Antibody replacements against an archaeal DUF167 protein

The starting design was an antibody Fv facing a DUF167 domain-containing protein from Archaea. Every structure and binding outcome described here came from a prediction model, and none was measured.

Target sequence: MKIKVRVKPNSEEQSVEKISSELFSEKGFDGLYFVRLKSSVEEGKANLELIKVLVRYFGREVKIKSGFTSRTKIVWVED

Starting design: VH: QITLKESGPTLVKPTQTLTLTCTFSGFSASKSGMRISWIRQPPGKALEWLALILFNDDKDNNPSLKSRLTVTKDTSKNQVVLTMTNMDPVDTATYYCARALPGNLLEYWGQGTLVTVSS VL: DIQMTQSPSSLSTSVGDRVTITCRASQGISKSLAWYQQKPGKAPKLLIYEASKLQSGVASRFSGSGSGTDFTFTISSLQPEDVATYFCQQMNSVHTTFGQGTKLEIK

The two are predicted to dock like this:
Amino acid sequence: MKIKVRVKPNSEEQSVEKISSELFSEKGFDGLYFVRLKSSVEEGKANLELIKVLVRYFGREVKIKSGFTSRTKIVWVED
Amino acid sequence: QITLKESGPTLVKPTQTLTLTCTFSGFSASKSGMRISWIRQPPGKALEWLALILFNDDKDNNPSLKSRLTVTKDTSKNQVVLTMTNMDPVDTATYYCARALPGNLLEYWGQGTLVTVSS
Amino acid sequence: DIQMTQSPSSLSTSVGDRVTITCRASQGISKSLAWYQQKPGKAPKLLIYEASKLQSGVASRFSGSGSGTDFTFTISSLQPEDVATYFCQQMNSVHTTFGQGTKLEIK
Repeated sequence: MKIKVRVKPNSEEQSVEKISSELFSEKGFDGLYFVRLKSSVEEGKANLELIKVLVRYFGREVKIKSGFTSRTKIVWVED
Repeated sequence: QITLKESGPTLVKPTQTLTLTCTFSGFSASKSGMRISWIRQPPGKALEWLALILFNDDKDNNPSLKSRLTVTKDTSKNQVVLTMTNMDPVDTATYYCARALPGNLLEYWGQGTLVTVSS
Repeated sequence: DIQMTQSPSSLSTSVGDRVTITCRASQGISKSLAWYQQKPGKAPKLLIYEASKLQSGVASRFSGSGSGTDFTFTISSLQPEDVATYFCQQMNSVHTTFGQGTKLEIK
């Protein structure tokens, strides 16, 4: 499945929030997720933490498909 | 069909180490989608999440019990093992293993095993 | 950790009555909340996920609502087989937490 992810770095705690389908419906995406990360704005560190956090949340393999330097990313989650 | 079953001792003395095994079927320990949590419930009290382990051996423990808990898996046997050190009477509980869906939704539970810690 | 405060702790009511149980989260969790039923000596059974979505095979008299911090679980018409303890679970963080439960009894 393909999802949009909005990242907030420099947070005290990691969290994953799925945005309600009533608030987000975009063709070609299975959802929008708001993710808080502990890592600083160094994008390489934040991207590695994001993958780890999402793998723990979904229990599935995860890949960032686009937006590597953006706070809004397109992410693939294995079905 | 997905099934899980807890096994191990039902009586443990204070200070001893508890080892519990979750044996499961209907999914593989090494394939994406394997996510097993351990949960306990003291008699008449709330559920408490203990630990999780993923298909890639990534794991996490409840911070309040972190130094006491070890979670491992045996892929060849479709088993996950919980070890909890320095047992105390307050650790008396029914222990469950469960397969978690995305977002920690616990759809598939074992039957649970009651562990009594008594001197 | 996100604390879940569930109320009431126990409830005694009659067959056919409407039952309402609430959970409050210590911080916003959007709709990342589930409700479980647990009968004595049994593992919890999932009833509701994403605050309001009914799990497959669950009777339509069960429902849930809420978002953010305040959540409600409702049994529209209590049946004898609904005698159980009911728990909420927050799923917004990796460290999932549970309400202390509401023991439901029939007068």

Residues were numbered sequentially along each chain. The heavy chain sat over the end of a target helix, V55 to F58, and the following loop, G59 to E61. Heavy-chain L54, F55 and P102 supplied nonpolar packing, while G33 and G103 made backbone hydrogen bonds with target G59 and Y57, respectively. Heavy-chain D58 formed a salt bridge with target R56. The light chain lay along a target strand, where light-chain N92, S30 and E50 met V16, E17 and K18 in turn. Each step began from the best design so far, the incumbent.

1. Heavy-chain D60→W, in CDR-H2, lowered predicted affinity and was discarded. The aspartate had grazed target R56, whereas the tryptophan variant could not be placed reliably. A bulky, neutral ring may have suited the space beside that arginine less than a small acid did.

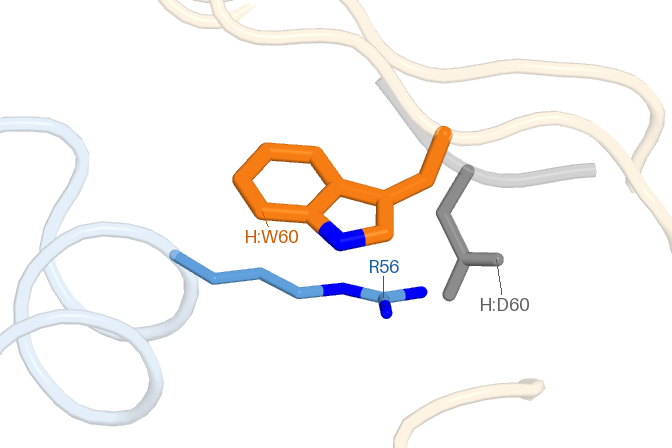
Heavy-chain D60→W beside target R56, with the old side chain gray, the new one orange and the target blue. Throughout, dashed lines are the polar contacts of just the one model drawn; the text counts only contacts that most of the models share.

2. Light-chain N92→Y, in CDR-L3, left predicted affinity about the same, and the incumbent stayed. The backbone hydrogen bond with target V16 gave way to packing against S15 and a hydrogen bond to R36, apparently an even exchange.

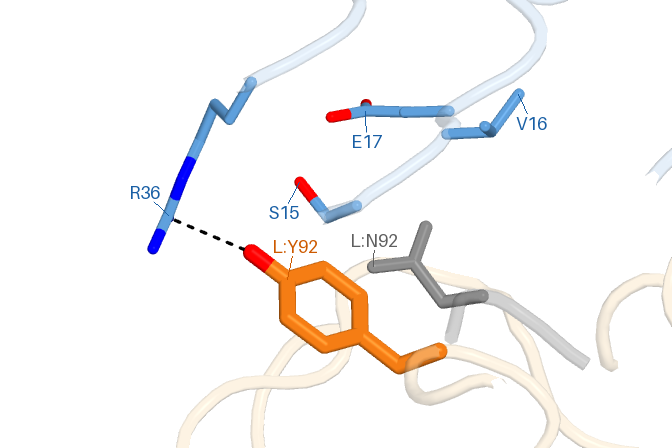
Light-chain N92→Y with target S15, V16, E17 and R36.

3. Heavy-chain F55→I, in CDR-H2, was inferior by the score and was dropped. Phenylalanine had rested against target V55, G59, R60 and E61; with isoleucine, the model found no dependable binding arrangement. The shorter, branched side chain probably could not cover the helix-to-loop junction as the flat ring had.

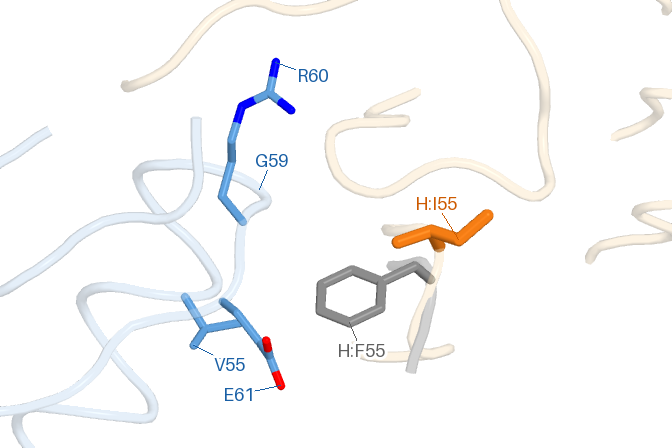
Heavy-chain F55→I with target V55, G59, R60 and E61.

4. Light-chain K31→N, in CDR-L1, was level with the incumbent by the score and was not kept. Lysine had no persistent partner and asparagine only brushed target K18, so little was lost or gained.

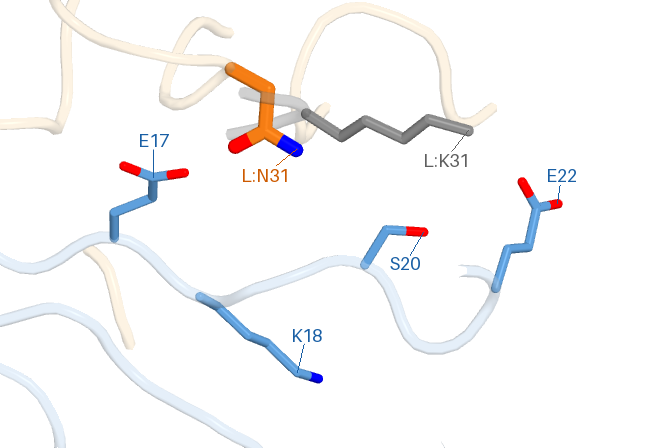
Light-chain K31→N with target E17, K18, S20 and E22.

5. Heavy-chain G33→L in CDR-H1, with F55→Y and D58→N in CDR-H2, made the design less likely to bind, by the model, and all were discarded. The original residues had provided the backbone bond to target G59, ring packing at the helix end and the salt bridge to R56. The variant's placement was uncertain. Crowding by leucine, the added hydroxyl or the missing charge could each have been responsible.

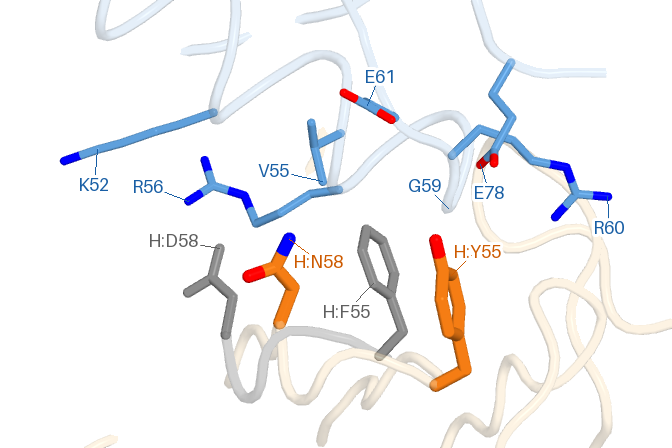
Heavy-chain F55→Y and D58→N with target residues including V55, R56, G59, R60 and E61.

6. Light-chain V94→L, in CDR-L3, gave higher predicted affinity and became the incumbent. Valine had made no lasting contact, but leucine packed against target Q14, V53 and Y57. Its extra carbon probably brought the nonpolar face of the helix within reach. Heavy-chain R35 also gained contact with target G59.

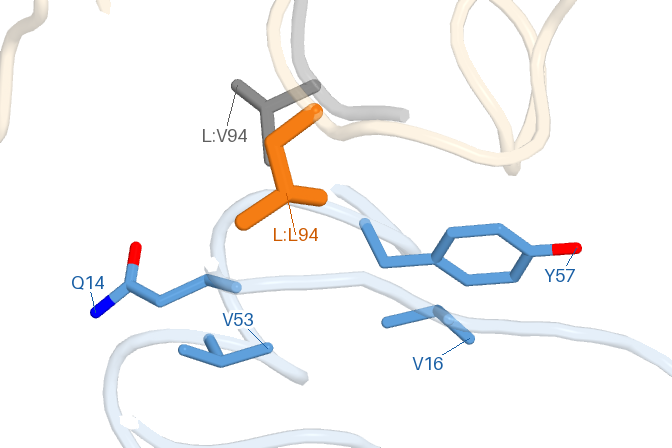
Light-chain V94→L with target Q14, V16, V53 and Y57.

7. Heavy-chain L101→G, in CDR-H3, made no appreciable difference to the score and was set aside. Either residue only skimmed target Y57, suggesting that this side chain contributed little. Heavy-chain S32 lost its backbone hydrogen bond to target R60 without evident cost.

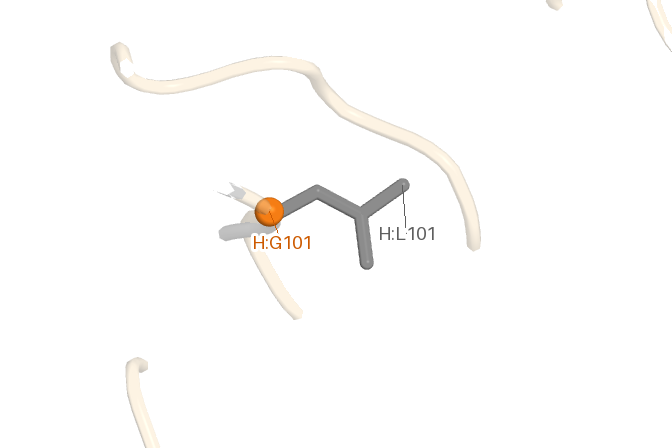
Heavy-chain L101→G, with no target residue near enough to be drawn.

8. Heavy-chain M34→F in CDR-H1 and L101→G, together with light-chain S30→R in CDR-L1, were superior by the score, and all were carried forward. Serine had hydrogen-bonded to target E17; the longer, positive arginine formed a salt bridge with it and also reached I19. The heavy-chain positions stayed marginal, 34 near target G59 and 101 near Y57. Among other shifts, heavy-chain R35 traded contact with target G59 for a hydrogen bond to the Y57 backbone, and heavy-chain R99 no longer sat near the like-charged target R60. This step alone could not apportion the credit.

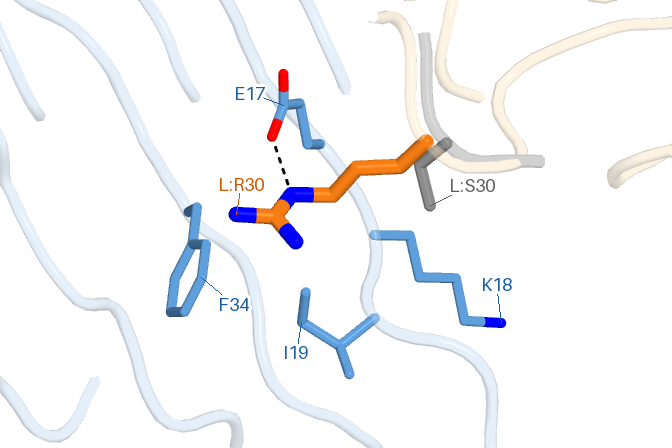
Light-chain S30→R with target E17, K18, I19 and F34.

9. Light-chain N92→Y, repeated on the new incumbent, gave lower predicted affinity and was rejected. Asparagine had by now been hydrogen-bonding with target V16 and E17, whereas tyrosine made only glancing contacts. Light-chain R30 and E50 also lost their packing against target I19 and K18. The ring, tolerated in step 2, may have been too bulky for the way the light chain now met the strand.

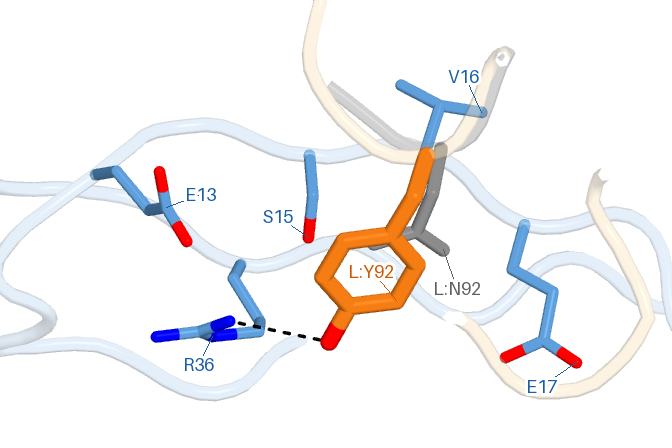
Light-chain N92→Y with target E13, S15, V16, E17 and R36.

10. Heavy-chain F34→D, N56→T and P102→F, one in each CDR, were far inferior by the score, and the incumbent stood. Proline had fitted against target Y57 and F58, while the other two residues had scarcely met the target. No reliable complex emerged. A charge at the normally inward-facing position 34 or an oversized ring at 102 was a plausible cause, but the effects were not separated.

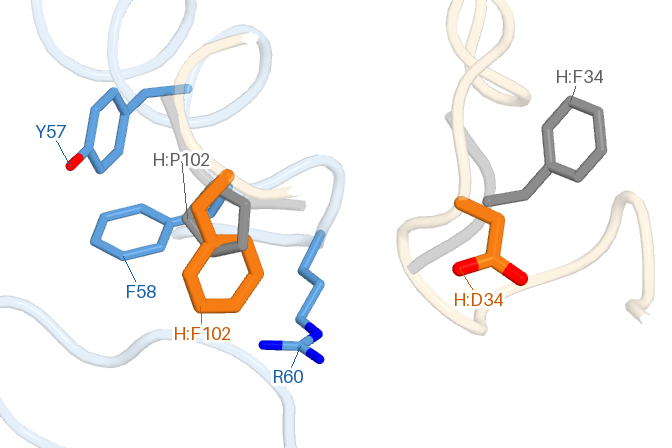
Heavy-chain P102→F and F34→D with target Y57, F58 and R60.

11. Light-chain R30→S, a reversion, left predicted affinity essentially unchanged, so arginine remained. Serine replaced the salt bridge to target E17 with a hydrogen bond and gave up contact with I19. Since heavy-chain L101→G had also been neutral alone, the gain in step 8 pointed toward heavy-chain M34→F or a combined effect.

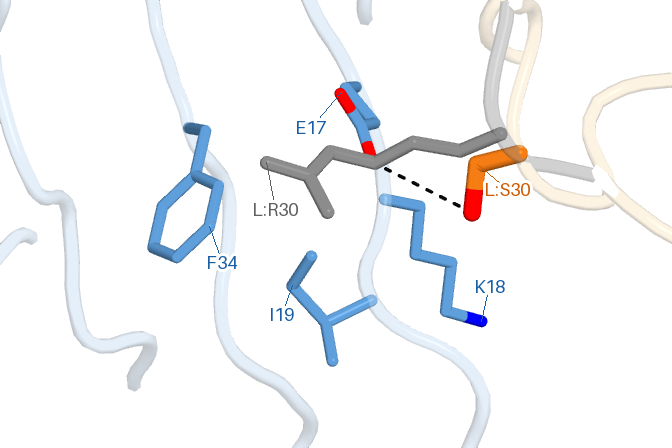
Light-chain R30→S with target E17, K18, I19 and F34.

12. Heavy-chain F34→R made binding far less likely, by the model, and was discarded. Phenylalanine had only grazed target G59, yet the arginine variant had no trustworthy placement. Direct contacts did not explain so large a loss. This position usually points into the antibody domain, so a charge there may have unsettled CDR-H1.

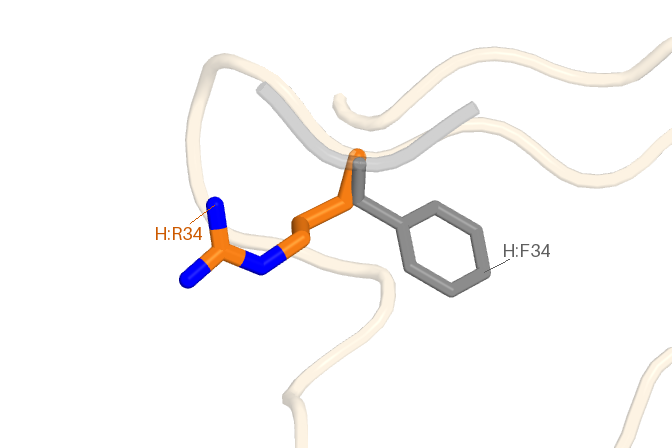
Heavy-chain F34→R, with no target residue near enough to be drawn.

13. Heavy-chain R35→Q, in CDR-H1, was superior by the score and was kept. Arginine had hydrogen-bonded to the backbone of target R56 and Y57, while glutamine lay only lightly against R56 through G59. Light-chain L94 gained a backbone hydrogen bond to target R56, although heavy-chain L54 and light-chain E50 lost some packing. A smaller, neutral residue perhaps suited a target surface already bearing R56 and R60.

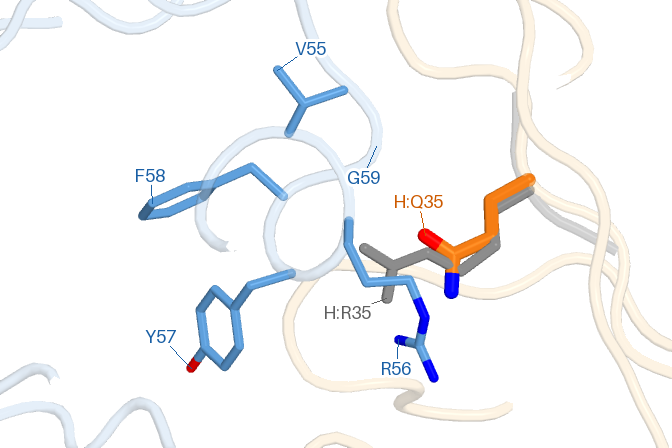
Heavy-chain R35→Q with target V55, R56, Y57, F58 and G59.

14. With light-chain N92→G, predicted affinity was higher, and the variant became the incumbent. The hydrogen bonds to target V16 and E17 gave way to faint contacts, and light-chain L94 lost its packing against target V53. These losses did not explain the gain, though glycine's small size or flexibility may have eased the fit of CDR-L3.

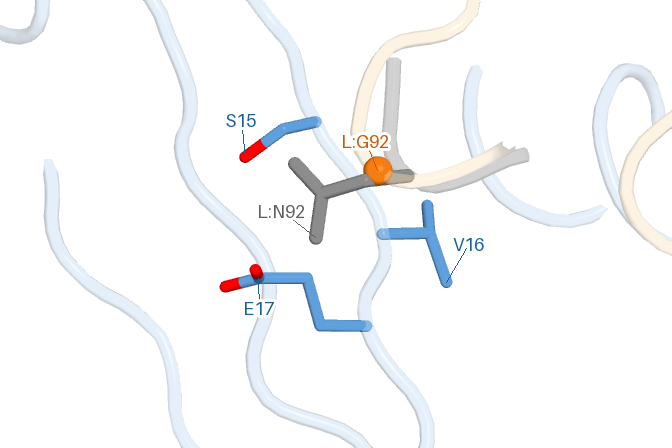
Light-chain N92→G with target S15, V16 and E17.

15. Heavy-chain G103→R, in CDR-H3, gave far lower predicted affinity and was rejected. Glycine had bonded backbone to backbone with target Y57, and with arginine the model could not settle on a complex. That close approach probably left no room for a long, charged side chain.

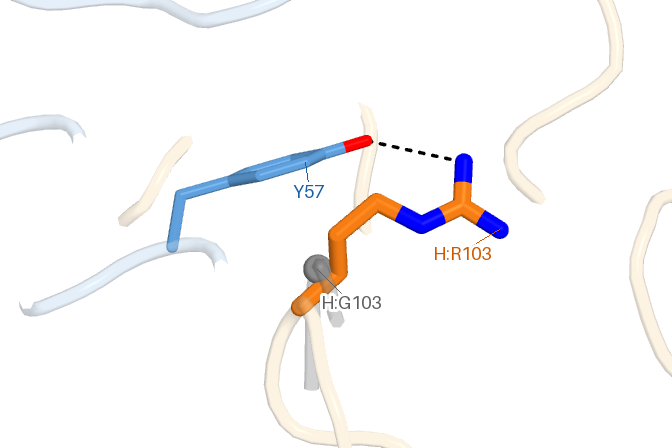
Heavy-chain G103→R with target Y57.

The best design was the incumbent from step 14, carrying heavy-chain M34→F, R35→Q and L101→G and light-chain S30→R, N92→G and V94→L. It was far superior to the start by the score, although its interface was predicted with only moderate confidence.

Final design: VH: QITLKESGPTLVKPTQTLTLTCTFSGFSASKSGFQISWIRQPPGKALEWLALILFNDDKDNNPSLKSRLTVTKDTSKNQVVLTMTNMDPVDTATYYCARAGPGNLLEYWGQGTLVTVSS VL: DIQMTQSPSSLSTSVGDRVTITCRASQGIRKSLAWYQQKPGKAPKLLIYEASKLQSGVASRFSGSGSGTDFTFTISSLQPEDVATYFCQQMGSLHTTFGQGTKLEIK

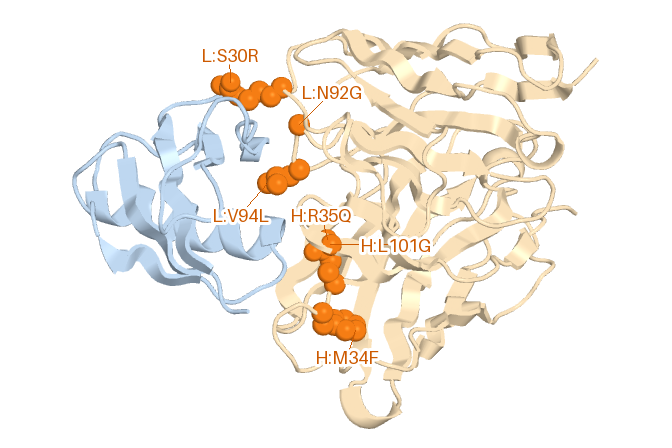
The whole final complex, with the target pale blue, the binder pale orange and side chains that differ from the start as orange spheres.

Against this target, the predictions favored a close fit around the helix end and the loop after it. Heavy-chain G33 and G103 supplied backbone bonds, the aromatic F55 covered the junction, and the compact P102 met target Y57 and F58. Target R56 was best accompanied by an acid, heavy-chain D60 in the final design, and by leucines at heavy-chain 52 and 54 and light-chain 94. Supporting these contacts, the model preferred a nonpolar ring at heavy-chain 34 and neutral glutamine at 35. Along the target strand, light-chain E50 paired with K18, either arginine or serine at light-chain 30 served E17, and glycine fared best at light-chain 92. The predictions disfavored arginine at heavy-chain 34 or 103 most strongly among single replacements, and also tryptophan at heavy-chain 60, isoleucine at heavy-chain 55 and, in the later design, tyrosine at light-chain 92.